# Recognition of a DNA primase by a nanobody

The target is DNA primase from the Rhizobium/Agrobacterium group, possibly a single domain of it.

Target sequence: MITAINGIPDQFLRPEQDWLNELDMTAFEGRQFNAVYEALSLAITGLSGVMNQPRSKTDRGLKPAGEYLSTMLEFMHSERTRLIETLNHRKPKDDDEAHNRMCLLVQYEAECEDMKVEELAAFVLSLQGNGEAID

Starting nanobody, numbered sequentially along the chain: EVQLVESGGGLVQAGGSLRLSCAASGRTRILYSMGWFRQAPGKERTFVARIKSISGFTYYADSVKGRFTISRDNAKNTVYLQMNSLKPEDTAIYYCAANIYASPSGEYQYWGQGTQVTVSS

Co-folded model of the target and the binder:
Amino acid sequence: MITAINGIPDQFLRPEQDWLNELDMTAFEGRQFNAVYEALSLAITGLSGVMNQPRSKTDRGLKPAGEYLSTMLEFMHSERTRLIETLNHRKPKDDDEAHNRMCLLVQYEAECEDMKVEELAAFVLSLQGNGEAID
Amino acid sequence: EVQLVESGGGLVQAGGSLRLSCAASGRTRILYSMGWFRQAPGKERTFVARIKSISGFTYYADSVKGRFTISRDNAKNTVYLQMNSLKPEDTAIYYCAANIYASPSGEYQYWGQGTQVTVSS
């Protein structure tokens, strides 16, 4: 363990305790998960669109501004995945929360690609029973 | 920005077992998916296995189904490949790969340096 001594603030010496941990997603209730998911998804769409324009890239790769935007895009994706992981480990308190959890988890997995129909169906069924977290 | 470090490769006799590990580090704590690819001498790199971080769905190449098991520890951003009943045909450099988000092309964004697995007859 390395301890900071020369006046360096603790937040620079604890990477896991950076400002990325300032928002406690475990405090979210109900449709707050949906609101944050929708906001992050909109940001992802916007950043992706701009990154594909000539002002952000050339045929050979990203311009410096495009690299900055790519970093932001990765951050937004990581935060959305963190939101989904938080929700995945949440035990719903009532039927409304259980329904919202199921819908959002399915939406996340279904948006992500070449999942076979049988796999998606099995996933949906696994959420239906007890509302248990996915391991 | 994401770095992948493989470990666990080595020399093993046919029928034996090895467990590969791949630890991810960097700003991103949770990756969308992680997986393993391999490249035998003179051959193209081929898919071995992958796992999605949230759902836990696993996907395997036909050649390794039933013998290899991929698993993930989300808290450590680490993926494991348990390789059982190894065959000489499994001899290859094994590469860890990871995505922050799904790519429409299925390509992986980050790659490790590879670890050699040699299965002697």

All structures here are computed, and each reported effect rests on a model's assessment of the predicted interface rather than on measurement.

## The three binding loops

The first design combines R50Y in CDR2 with Y101R in CDR3, and predicted binding is reduced. In the starting nanobody, Arg50 forms a salt bridge with target Asp114, and Tyr101 rests against target His77. The variant has no reliable modelled pose, but tyrosine cannot replace the charge of Arg50, which is one possible cost. The starting nanobody remains the incumbent, the best design so far.

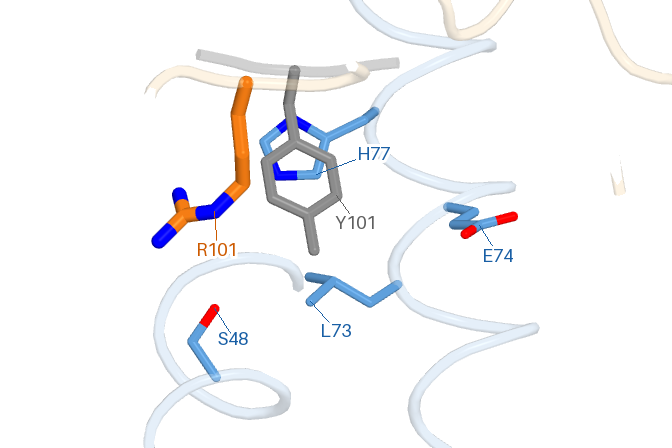
Y101R laid onto the earlier pose near target Leu73, Glu74 and His77, with the old side chain gray, the new one orange and target residues blue. In every panel, a dashed line is a polar contact in that particular model; the text counts only contacts that most of the models share.

With Y32S, F57Y and A102F, predicted affinity decreases. In the incumbent, Tyr32 of CDR1 lies against target Tyr108 and Cys112 and hydrogen-bonds to Glu113. Phe57 of CDR2 covers target Met115, Glu119 and Phe123, while Ala102 of CDR3 grazes Cys112. Losing the ring at 32 or adding bulk at 102 could disturb this fit, but the variant cannot be placed with confidence. It is set aside.

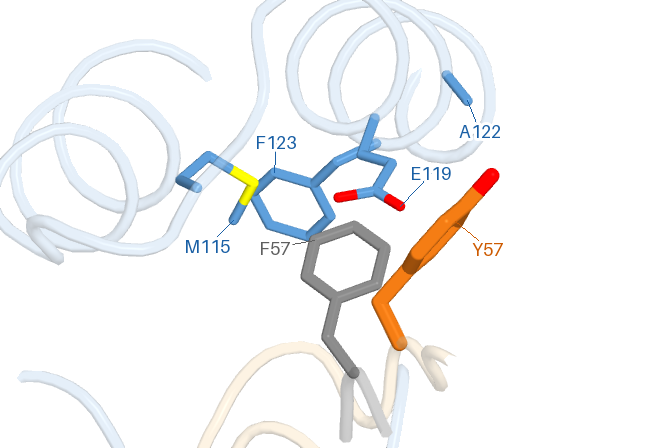
F57Y beside target Met115, Glu119 and Phe123.

The pair I30H and G106D is expected to enhance affinity. Ile30 of CDR1 packs against target Thr81, Arg82 and Glu85. His30 keeps these contacts, hydrogen-bonds to Glu85, and adds packing and a backbone hydrogen bond at Ser78. A polar ring plausibly suits this polar stretch of helix, even though binder Arg29 loses its bond to target Asn21. Position 106 in CDR3 makes no lasting contact before or after, so its share is unclear. Both edits enter the incumbent.

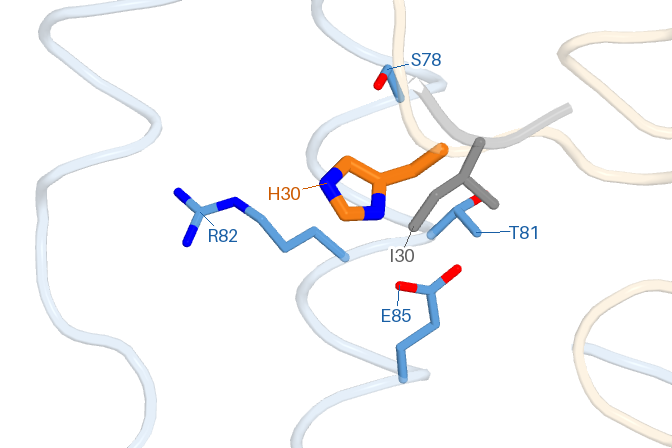
I30H among target Ser78, Thr81, Arg82 and Glu85.

H30P together with Y32L has a strongly negative predicted effect, and neither is kept. No dependable pose emerges. Proline restricts the backbone and cannot reproduce the histidine's bond to target Glu85, while leucine removes the ring that meets target Tyr108 and Cys112. Either change could unsettle CDR1.

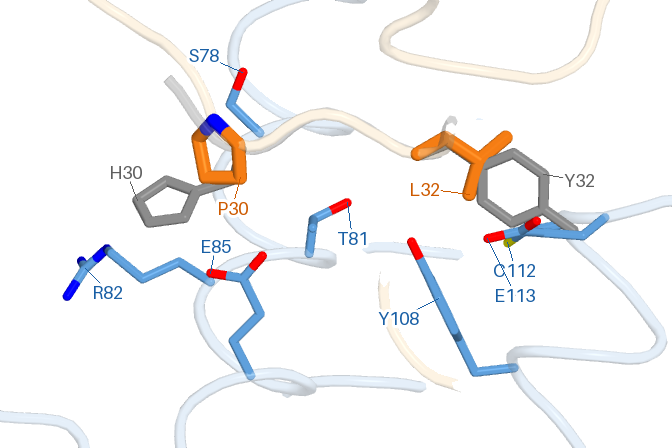
H30P and Y32L with target Ser78, Glu85, Tyr108 and Cys112.

Y101R, now made alone, is predicted to bind more tightly and becomes the incumbent. Arg101 packs against target His77 as the tyrosine did, and binder Ile100 loses its contact there, so the contacts do not explain the gain. A positive charge may suit this acidic target. The result also casts suspicion on R50Y in the first design, although the background has since changed.

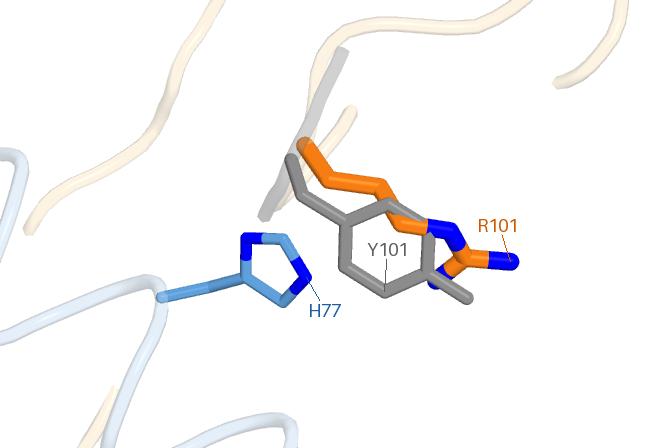
Y101R beside target His77.

## CDR2 and the surface around target Glu109

When L31F and K52R are introduced, predicted affinity increases. Lys52 has by now only glancing contacts with the target. Arg52 forms salt bridges with target Glu109 and Asp114, bonds to the Glu109 backbone and packs against Cys112, probably a good match for these clustered acids. Position 31 in CDR1 remains marginal to the interface.

The pose also shifts: binder Arg101 reaches target Ser70 and Leu73, while binder Thr28 loses its packing. The gain cannot be assigned to one edit, and both are carried forward.

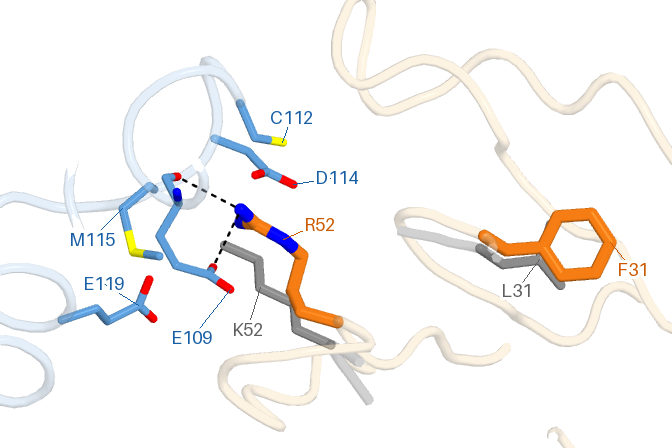
K52R and L31F, with target Glu109, Cys112 and Asp114.

Predicted binding is reduced by S55L with F57R, so the incumbent stands. Ser55 in CDR2 hydrogen-bonds to target Glu109 through both backbone and side chain; leucine preserves the packing but neither bond. Arg57 gains a salt bridge with target Glu119 but gives up the phenylalanine's contacts with Met115 and Phe123, and binder Tyr59 loses its bond to Glu119. The new charge pair apparently fails to repay these losses.

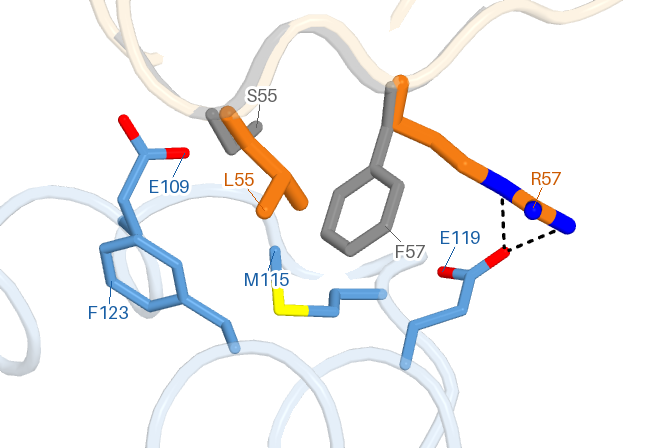
S55L and F57R with target Glu109, Met115, Glu119 and Phe123.

The design carrying I54L, S55E and R101L is predicted to bind far more weakly and is dropped. The pose moves, and Leu54 in CDR2 trades the isoleucine's contacts with target Glu85 and Tyr108 for Leu105, Glu109 and Phe123. Glu55 loses the bonds to Glu109, perhaps through charge repulsion, and only brushes the target's C-terminus. Leu101 still packs around target His77 but no longer bonds to Ser70.

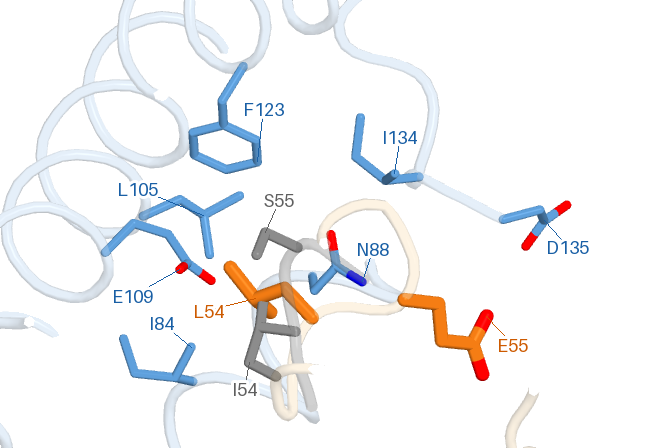
I54L and S55E with target Ile84, Asn88, Glu109 and Phe123.

## The target helix from Ser70 to Asn88

After R29L and H30Y, predicted binding is essentially unchanged, and the incumbent is retained. Position 29 in CDR1 only skims target Ser78 with either side chain. Tyr30 keeps the backbone bond to Ser78 and the packing along the helix, and it packs against Glu85 where histidine made a hydrogen bond. This suggests that either ring can serve.

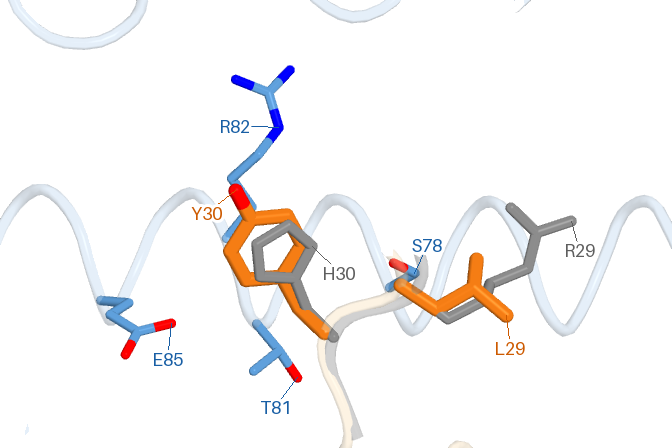
H30Y and R29L with target Ser78, Thr81, Arg82 and Glu85.

Combining I54T with R101Y is expected to reduce affinity sharply, and both are discarded. Thr54 keeps most of the isoleucine's neighbors and gains a backbone bond to target Asn88, but offers less nonpolar surface to Ile84 and Tyr108. Tyr101 retains only target His77, losing Ser70 and Leu73. As the pose shifts, binder Arg50 and Arg52 both lose their salt bridges to target Asp114, so the cost probably extends well beyond the edited sites.

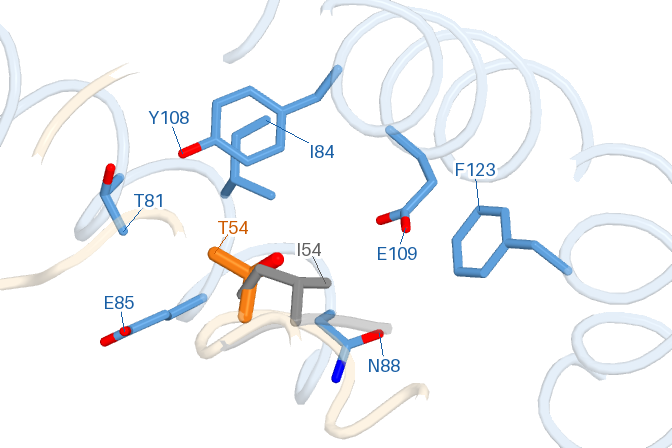
I54T among target Ile84, Glu85, Asn88 and Tyr108.

For H30I, Y32I and A102P, the predicted effect is negative, leaving the incumbent in place. Ile30 keeps the backbone bond to target Ser78 but lacks the histidine's bond to Glu85. Ile32 hardly reaches target Tyr108, against which the tyrosine packed. Pro102 gains packing on target His77, yet three binder residues lose hydrogen bonds: Ser55 to Glu109, Arg101 to Ser70 and Ser105 to Asp114. The interface appears to loosen across all three loops.

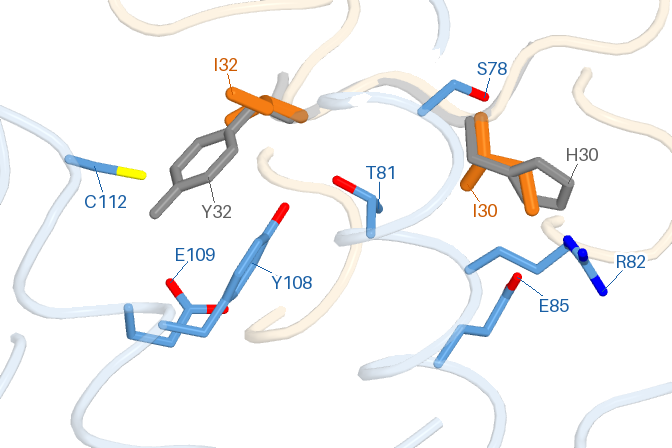
H30I and Y32I with target Ser78, Glu85, Tyr108 and Cys112.

## The target segment from Tyr108 to Phe123

With R29W and S55G, predicted affinity decreases steeply, and the design is not kept. Without a credible pose, the cause is uncertain. Glycine removes the hydroxyl that bonds to target Glu109 and may make CDR2 more flexible, while tryptophan adds bulk at a position that has little contact in the incumbent.

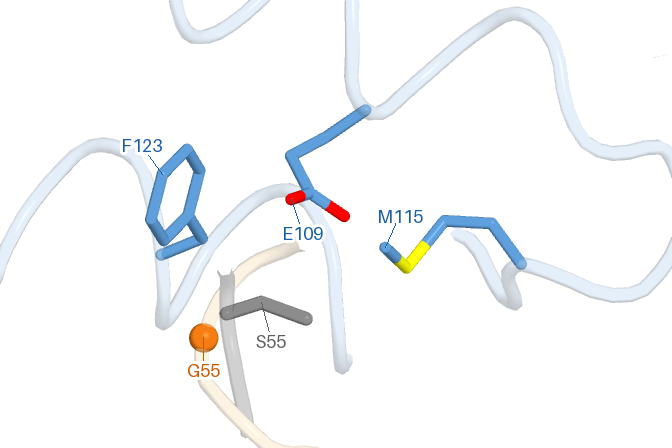
S55G laid onto the earlier pose near target Glu109, Met115 and Phe123.

The edits R52K, F57V and S105V come next, and predicted binding is improved. Lys52 now preserves the arginine's salt bridges to target Glu109 and Asp114 and its bond to the Glu109 backbone. Val57 still covers target Met115 and Glu119 but not Phe123, and Val105 in CDR3 gives up the serine's bonds to Glu113 and Asp114.

The gains lie mainly elsewhere: binder Tyr32 bonds to the backbone of target Glu109, and binder Tyr59 to that of Asp114. Smaller side chains at 52 and 57 may let these tyrosines settle closer, though no edit is tested alone. All three join the incumbent.

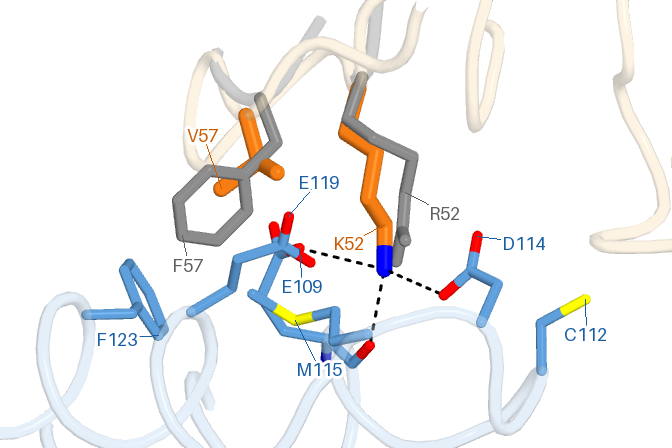
R52K and F57V with target Glu109, Asp114, Met115 and Glu119.

A design with Y32L, R50K and R101F is predicted to bind much more weakly and is passed over. In a shifted pose, Leu32 still meets target Tyr108 but loses Cys112 and the bond to the Glu109 backbone. Lys50 keeps the salt bridge to target Asp114 without the arginine's packing. Phe101 lies along the helix but forfeits the hydrogen bond to target Ser70 and the salt bridge Arg101 now makes with Glu74. Nonpolar packing seems a poor substitute for these polar contacts.

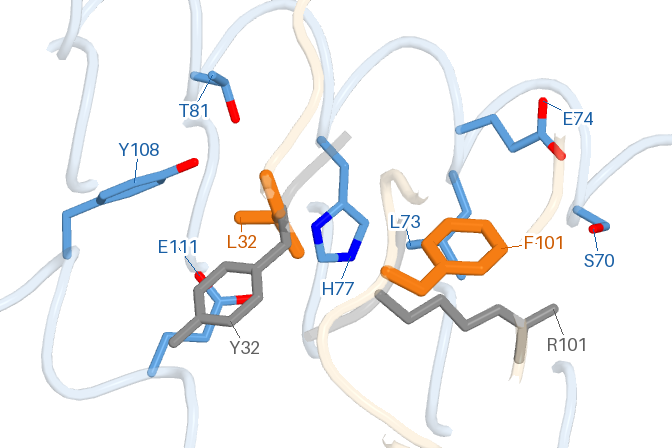
Y32L and R101F with target Ser70, Glu74, His77 and Tyr108.

F31L with S55N has a large negative predicted effect, and the incumbent holds. The model finds no convincing pose. Phe31 only grazes target Thr81 and Tyr108, whereas Ser55 bonds twice to Glu109, so the longer asparagine is the likelier cause, though an effect of position 31 on loop shape cannot be excluded.

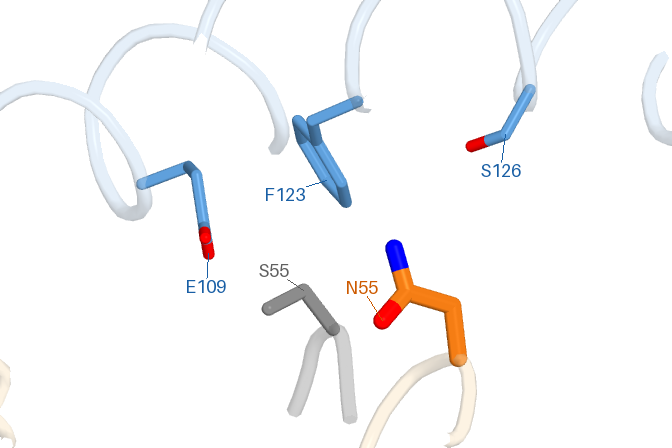
S55N near target Glu109, Phe123 and Ser126.

## What the target asks of a binder

The best design overall carries I30H, L31F, F57V, Y101R, S105V and G106D. It is predicted to bind far more tightly than the start, with moderate confidence in the modelled interface.

Final sequence: EVQLVESGGGLVQAGGSLRLSCAASGRTRHFYSMGWFRQAPGKERTFVARIKSISGVTYYADSVKGRFTISRDNAKNTVYLQMNSLKPEDTAIYYCAANIRASPVDEYQYWGQGTQVTVSS

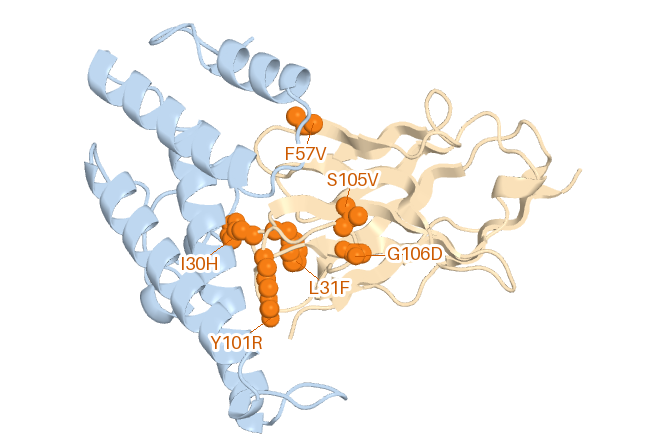
The final complex, with the target pale blue, the binder pale orange and side chains that differ from the start as orange spheres.

The predictions favor positive charges facing the target's acids: binder Arg50 at Asp114, lysine or arginine at 52 between Glu109 and Asp114, and Arg101 at Glu74 and Ser70. Binder Tyr32 and Tyr59 combine packing with hydrogen bonds to the target backbone, and binder Ile100 and Tyr110 add contacts at Glu74. Position 30 suits histidine or tyrosine, position 54 isoleucine, and position 57 a nonpolar side chain against target Met115. Position 55 appears to need serine, small and able to bond to target Glu109.

The predictions argue against replacing binder Tyr32, Arg50, Ile54 or Ser55, or removing the charge at 101. Every such design fares worse, although each carries more than one edit, so these preferences remain inferences.